# Tuning an antibody Fv against a ParE-like toxin domain

The target, from a ParE-like toxin domain-containing protein of the PVC group: MTSHALKSFWKCYDKLPAHIQKLADKNFALFKGNPWHPSLGFSKKGEIYTVEIGRSYRALARERNGHYYWFWIGTHEEYNKFQF

The starting antibody Fv: VH: DVQLQESGPSLVKPSQTLSLTCSVTGDVSTVFGWSWIRKFPGNRLEYMGYVNSFGITDYNPSLKSRISITRDTSKNQYYLDLNSVTTEDTATYYCANLIRDYWGQGTLVTVSA VL: DIVLTQSPATLSVTPGNSVSLSCRASQSVGENLHWYQQKSHESPRLLIKFADDLVSGIPSRFSGSGSGTDFTLSINSVETEDFGMYFCQQFDWFRTTFGGGTKLEIK

Co-folded model of the target and the binder:
């Protein structure tokens, strides 16, 4: 399973609280092993894929040919403001 | 700020296990994964492996049969064991956090009889 | 596995001239290609991240370009402190691959 974190993702990641960065590192390691791991909440909304990072954070990706391109991570509140 | 320091023997005999320690100090709560990278005498760099705070590992396939990376989070120490070394394992060994761009100073390990 | 091929292996230059160093990836890495300098007896020093982002504190004579599989590090008006090894690196979350390096030396 192939997962890529884009430049825009890392810019968002750098602004996260340390404990959320730790959870993100864990969840992307789990995603690499099994994207359907229950704790990830991996799902698709429109053309965008999401995973959960704790209760309050989400990461977003686009998919192409089985490759997932993570472009954003942020709060659930910010995620809800993105109308699809 | 985070400081990484490699330590261990500078000389190891062939067929033995090379064991190194990476000690992490400073704002240790801001780093969550540690890599081992080595530089050979010809200046080629090789990724060896990685471990994170949860014990999840990744190893270079070329080393997978011989490498073990472990941790003691209470000491903020991260360990490299490379089994069955040969003279071809002579290199400078670095520990690093690649996400935050922290590198240790490196430690030279020579493998010779 | 991604292979990074750097060329040339050695580049001889007179200080004041400009040079370009090439890195080619065996498959697309997007913008996740970084450039390091390493001088003798020092740890690698990050110069450029994400193909073209100059790291704070690195002289503006360094620049990067490219995406996908073809990447270039450029040094405009090489200075004597620029001689040493240059590596490209791709980074896939925690696994990484380095190129074979280019040695920049005085002509």
């Amino acid at each position: 399973m192939t997962s890529h974190a884009l430049k825009s993702f890392w810019k968002c990641y750098d602004k996260l609280p340390a404990h959320i960065q730790k959870l993100a590192d864990k969840n992307f390691a789990l995603f690499k092993g099994n994207p359907w791991h229950p704790s990830l909440g991996f799902s698709k909304k429109g053309e965008i894929y999401t995973v959960e990072i704790g209760r309050s954070y989400r990461a977003l990706a686009r998919e192409r040919n089985g490759h997932y391109y993570w472009f954003w991570i942020g709060t659930h509140e910010e995620y809800n403001k993105f109308q699809f | 700020d985070v400081q990484l320091q490699e330590s261990g023997p500078s000389l190891v005999k062939p067929s033995q296990t090379l064991s190194l320690t990476c000690s992490v100090t400073g704002d240790v709560s801001t780093v969550f994964g540690w890599s081992w990278i080595r530089k050979f005498p010809g200046n080629r760099l090789e990724y060896m492996g990685y471990v994170n705070s949860f014990g999840i590992t990744d190893y270079n396939p070329s080393l997978k049969s011989r490498i073990s990376i472990t941790r003691d989070t209470s000491k903020n120490q991260y360990y490299l064991d490379l089994n069955s070394v040969t003279t071809e394992d002579t290199a400078t060994y670095y520990c690093a956090n690649l996400i935050r761009d922290y590198w240790g100073q490196g430690t030279l390990v020579t493998v010779s009889a | 596995d991604i292979v990074l091929t750097q060329s040339p292996a050695t580049l001889s230059v007179t200080p004041g001239n400009s040079v370009s160093l090439s890195c080619r990836a065996s498959q697309s890495v997007g913008e996740n290609l970084h450039w390091y300098q390493q001088k003798s007896h020092e740890s690698p020093r990050l110069l450029i991240k994400f193909a073209d982002d100059l790291v704070s504190g690195i002289p503006s004579r360094f620049s990067g370009s490219g995406s996908g599989t073809d990447f270039t590090l450029s040094i405009n008006s090489v200075e004597t402190e620029d001689f040493g090894m240059y590596f490209c690196q791709q980074f896939d979350w925690f696994r990484t691959t380095f190129g074979g390096g280019t040695k920049l030396e005085i002509k």

The site was largely helical, mixing an aromatic patch (F9, W10, F28) with lysines such as K7, K22 and K26. The light chain covered K7 and most of the aromatic patch, while the heavy chain lay along the stretch from A18 to A29.

Antibody residues carry the prefix H: or L: and are numbered sequentially along each chain; unprefixed residues belong to the target. All structures and binding outcomes here were predicted, and none was tested experimentally.

## Round 1: H:R100L

In CDR-H3, H:R100 hydrogen-bonded to Q21. Replacing it with leucine was predicted to weaken binding sharply, and no reliable pose emerged. Leucine has neither arginine's reach nor its hydrogen-bond donors, and either loss could have mattered.

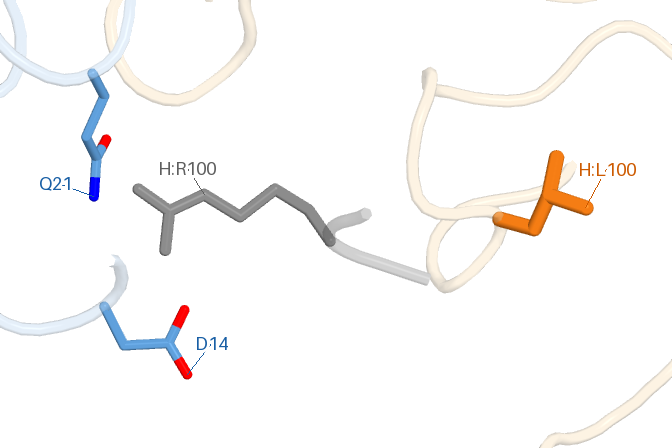
H:R100L laid onto the earlier pose near D14 and Q21, with the old side chain gray, the new one orange and target residues blue. The close-ups each come from a single predicted structure, whose polar contacts are dashed; only those that persist from model to model count as bonds in the text.

## Round 2: H:R100G

Glycine removed the same Q21-binding side chain altogether. Computed binding fell far below the start, again without a trustworthy complex. That suggested leucine's bulk had not been the main problem, and that arginine itself contributed something.

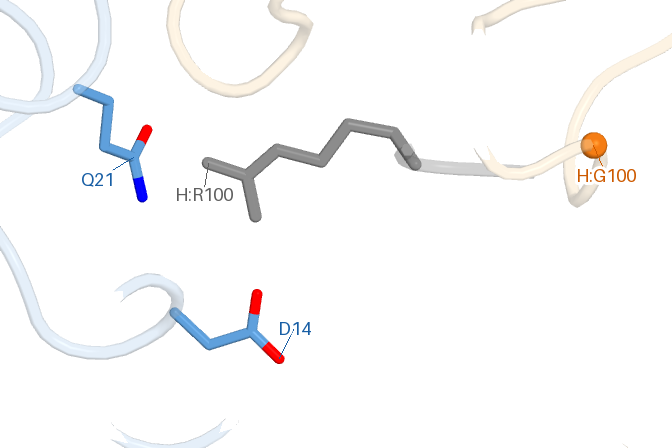
H:R100G superimposed on the earlier pose, with D14 and Q21.

## Round 3: H:F54R

H:F54 in CDR-H2 rested against K22 and K26. The arginine variant underperformed badly in silico and could not be placed with confidence. An aromatic ring can lie comfortably along lysine side chains, whereas another positive charge probably repelled them.

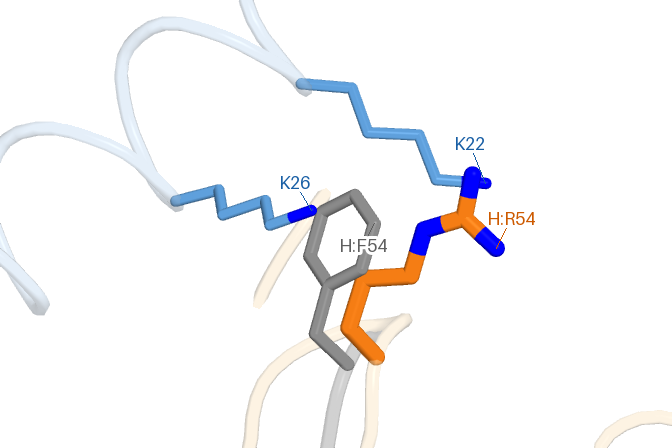
H:F54R set into the earlier pose beside K22 and K26.

## Round 4: H:F54Y

Tyrosine added a hydroxyl to the ring between those two lysines. Computed binding was essentially unchanged, so the starting Fv remained the best design so far. The new ring touched K26 but not K22, and its hydroxyl brought no evident benefit.

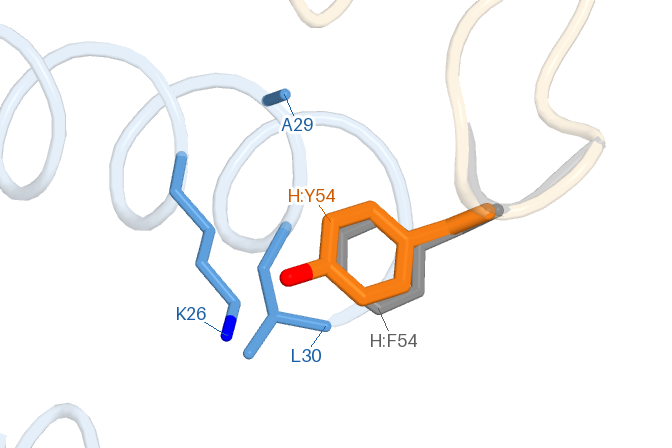
H:F54Y near K26, A29 and L30, with the old binder laid onto the new pose.

## Round 5: L:W93F

L:W93 in CDR-L3 sat against A5, F9, W10 and F28. Phenylalanine performed about as well in silico and was not kept. It retained all four partners, so a smaller aromatic ring apparently sufficed. Contacts gained elsewhere, including H:I56 on L30 and a hydrogen bond from L:Q27 to H67, gave no net advantage.

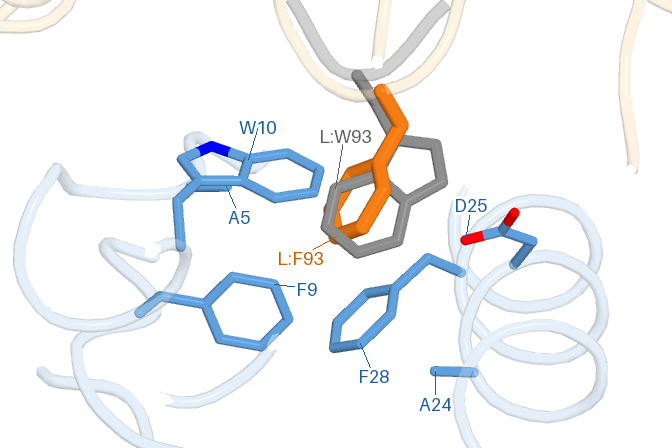
L:W93F among A5, F9, W10, A24, D25 and F28.

## Round 6: H:F54H

Histidine put a smaller, more polar ring where H:F54 met K22 and K26. This was predicted to weaken binding. Both contacts survived, so their mere presence did not explain the drop; a six-membered ring probably offered the lysines a better nonpolar, electron-rich face.

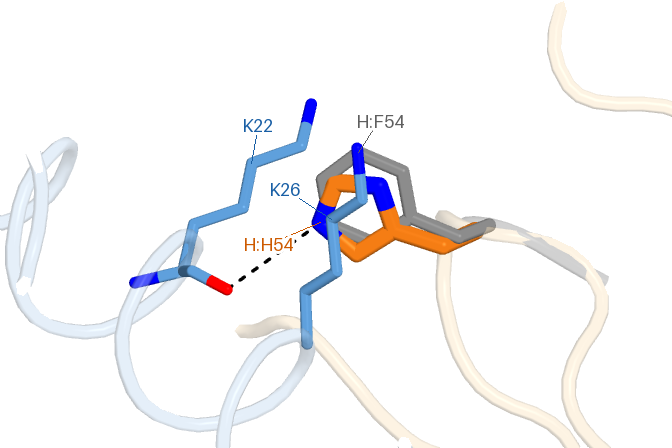
H:F54H alongside K22 and K26.

## Round 7: H:R100E

Glutamate reversed the charge of the arginine that bonded to Q21. Computed binding went down steeply, leaving no dependable pose. With hydrophobic, minimal and acidic replacements all faring poorly, the position seemed to need a long, positive hydrogen-bond donor, perhaps partly because D14 lay nearby.

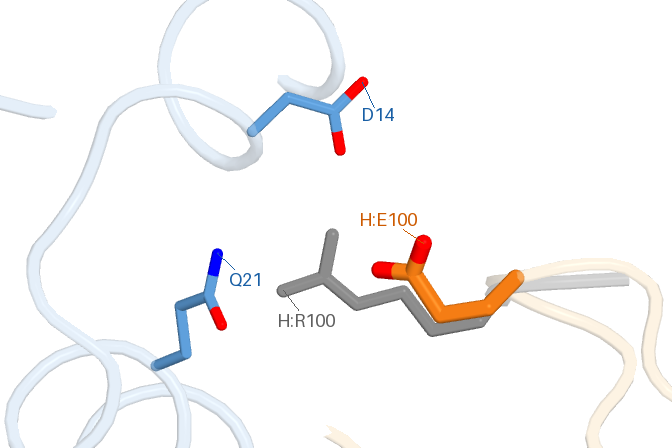
H:R100E overlaid on the earlier pose, near D14 and Q21.

## Round 8: H:F32H

H:F32 in CDR-H1 contacted A18, Q21 and K22. The histidine variant outperformed the start in silico and became the best design so far. It lost A18 but kept Q21 and K22. A ring able to hydrogen-bond plausibly suited this polar stretch of helix, where D25 was also close.

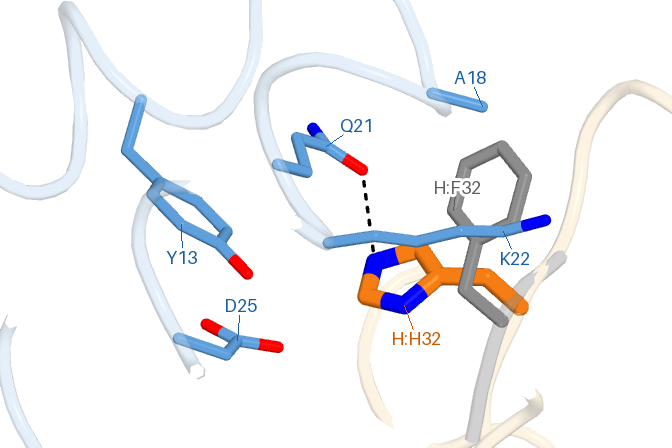
H:F32H with Y13, A18, Q21, K22 and D25, the old binder laid onto the new pose.

## Round 9: L:W93P

In the updated complex, L:W93 touched A5, F9, W10, D25 and F28 and hydrogen-bonded to D25. Proline was predicted to weaken binding severely, and the docking became uncertain. Unlike phenylalanine, it offered no aromatic face to the patch, and it may also have distorted the loop.

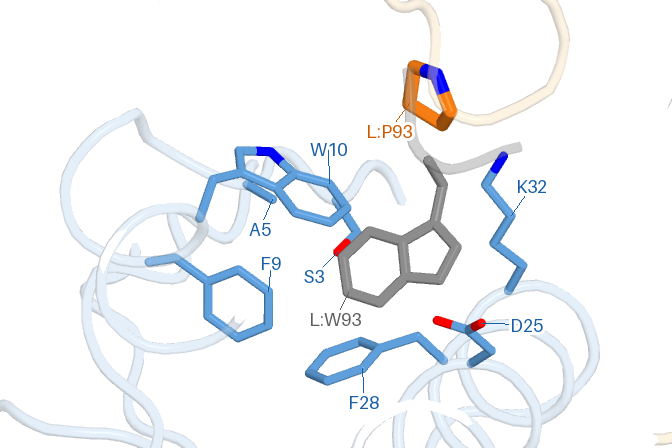
L:W93P placed on the earlier pose amid S3, A5, F9, W10, D25, F28 and K32.

## Round 10: H:F54Y

Tyrosine was tried again, now alongside H:H32, in a complex where H:F54 touched only K22. Computed binding held about level, and phenylalanine stayed. Tyrosine made the same contact, so the two rings looked interchangeable in both backgrounds.

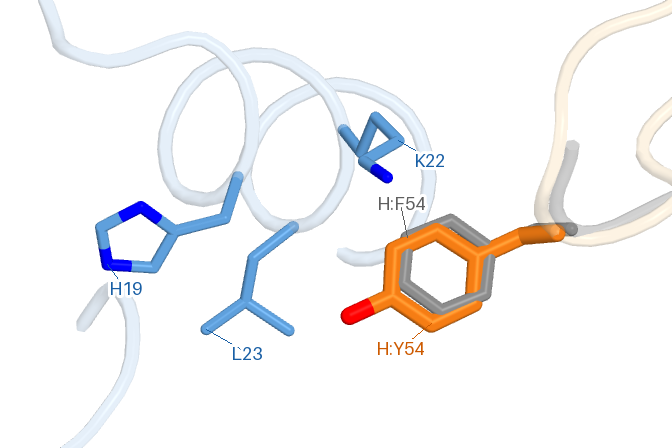
H:F54Y near H19, K22 and L23.

## Round 11: L:K49H

The framework residue L:K49 only grazed D14. With histidine there, the design underperformed by a wide margin in silico and had no convincing pose. So slight a contact hardly explained this, though losing a positive charge near D14 may have cost more than the geometry suggested.

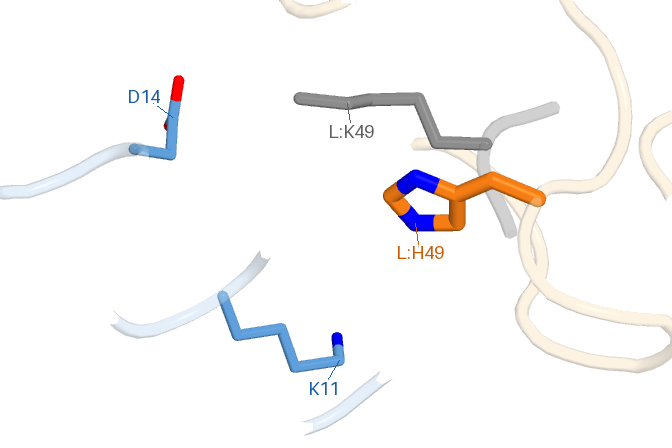
L:K49H beside K11 and D14.

## Round 12: H:I99R

H:I99 in CDR-H3 now leaned on Y13. Arginine was predicted to strengthen binding and was carried forward with H:H32. It preserved the Y13 contact and added a salt bridge to D14, while H:I56 picked up A29. Its long side chain probably served twice, packing against the ring and delivering charge to the aspartate.

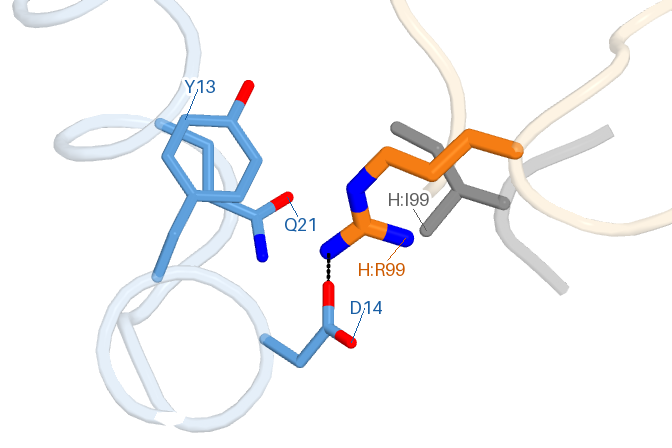
H:I99R with Y13, D14 and Q21.

## Round 13: L:D92L

L:D92 in CDR-L3 lightly brushed S3, H4 and A5. Leucine sent computed binding sharply down. It settled against H4, and H:D58 gained a salt bridge to K32, but a hydrogen bond from H:H32 to D25 disappeared, as did the contacts of L:E31 with K7 and L:F50 with K11. These scattered changes suggested that the aspartate had helped hold the loop or the overall pose.

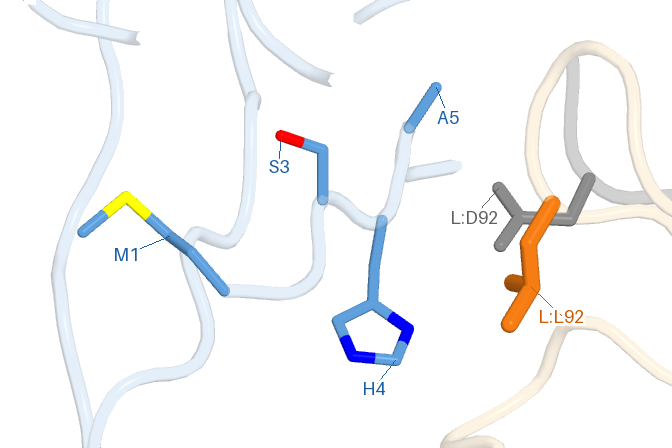
L:D92L next to M1, S3, H4 and A5.

## Round 14: L:G30F

L:G30 in CDR-L1 made no consistent contact with the target. With phenylalanine there, computed binding went up, and the mutation joined the best design so far. The ring lay against H4, L6 and Y69, covering surface that glycine could not reach. That presumably outweighed the contacts lost between H:I56 and A29 and between L:W93 and A5.

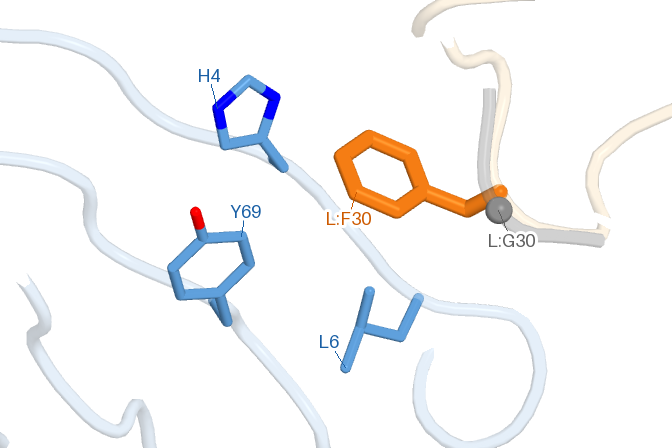
L:G30F against H4, L6 and Y69.

## Round 15: L:N32V

L:N32 in CDR-L1 hydrogen-bonded to the backbone of A5. Valine left predicted binding about where it had been and was not adopted. It gave up the hydrogen bond but packed against W10, apparently an even trade.

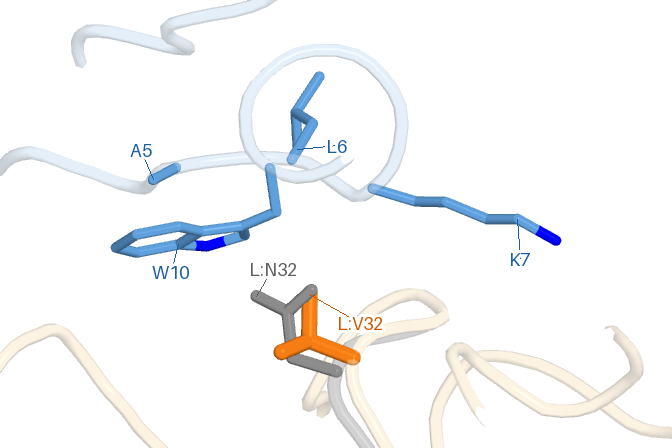
L:N32V with A5, L6, K7 and W10.

## The resulting design

The best design overall combined H:F32H, H:I99R and L:G30F. It far outperformed the start in silico, with a confidently modelled interface.

Its sequence: VH: DVQLQESGPSLVKPSQTLSLTCSVTGDVSTVHGWSWIRKFPGNRLEYMGYVNSFGITDYNPSLKSRISITRDTSKNQYYLDLNSVTTEDTATYYCANLRRDYWGQGTLVTVSA VL: DIVLTQSPATLSVTPGNSVSLSCRASQSVFENLHWYQQKSHESPRLLIKFADDLVSGIPSRFSGSGSGTDFTLSINSVETEDFGMYFCQQFDWFRTTFGGGTKLEIK

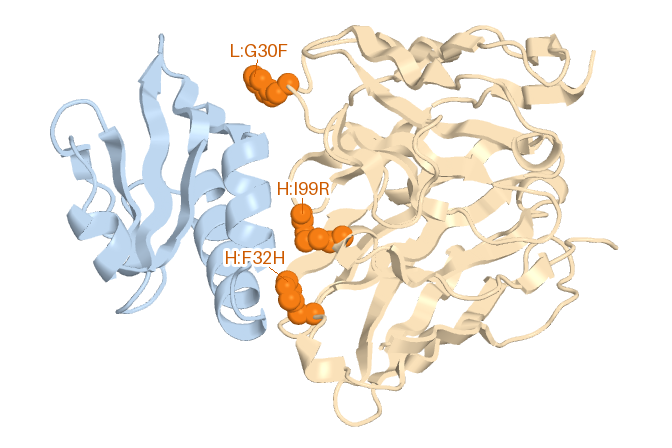
The whole final complex, with the target pale blue, the binder pale orange and the side chains that differ from the start as orange spheres.

## What this target wants

The predictions favored an aromatic core. L:F50, L:F91 and L:W93 gathered around W10, with L:W93 also covering F9 and F28. Phenylalanine could substitute at L:93, but proline was strongly disfavored. A further ring at L:30 extended the interface to H4, L6 and Y69, while L:32 accepted either asparagine or valine.

Around that core, the models favored complementary charges. H:R99 and L:K49 both formed salt bridges with D14 in the final complex, while L:D52 and L:D53 paired with K7, and L:D53 also with K11. Along the helix carrying Q21, histidine suited H:32, where it ended up hydrogen-bonded to Q21 and D25. Against K22 and K26, H:54 did best as phenylalanine or tyrosine, worse as histidine and far worse as arginine.

The predictions also argued against replacing H:R100, L:K49 or L:D92 casually. The last two had looked marginal when mutated, and H:R100 was not among the main final contacts, yet every substitution tried at these positions greatly weakened computed binding.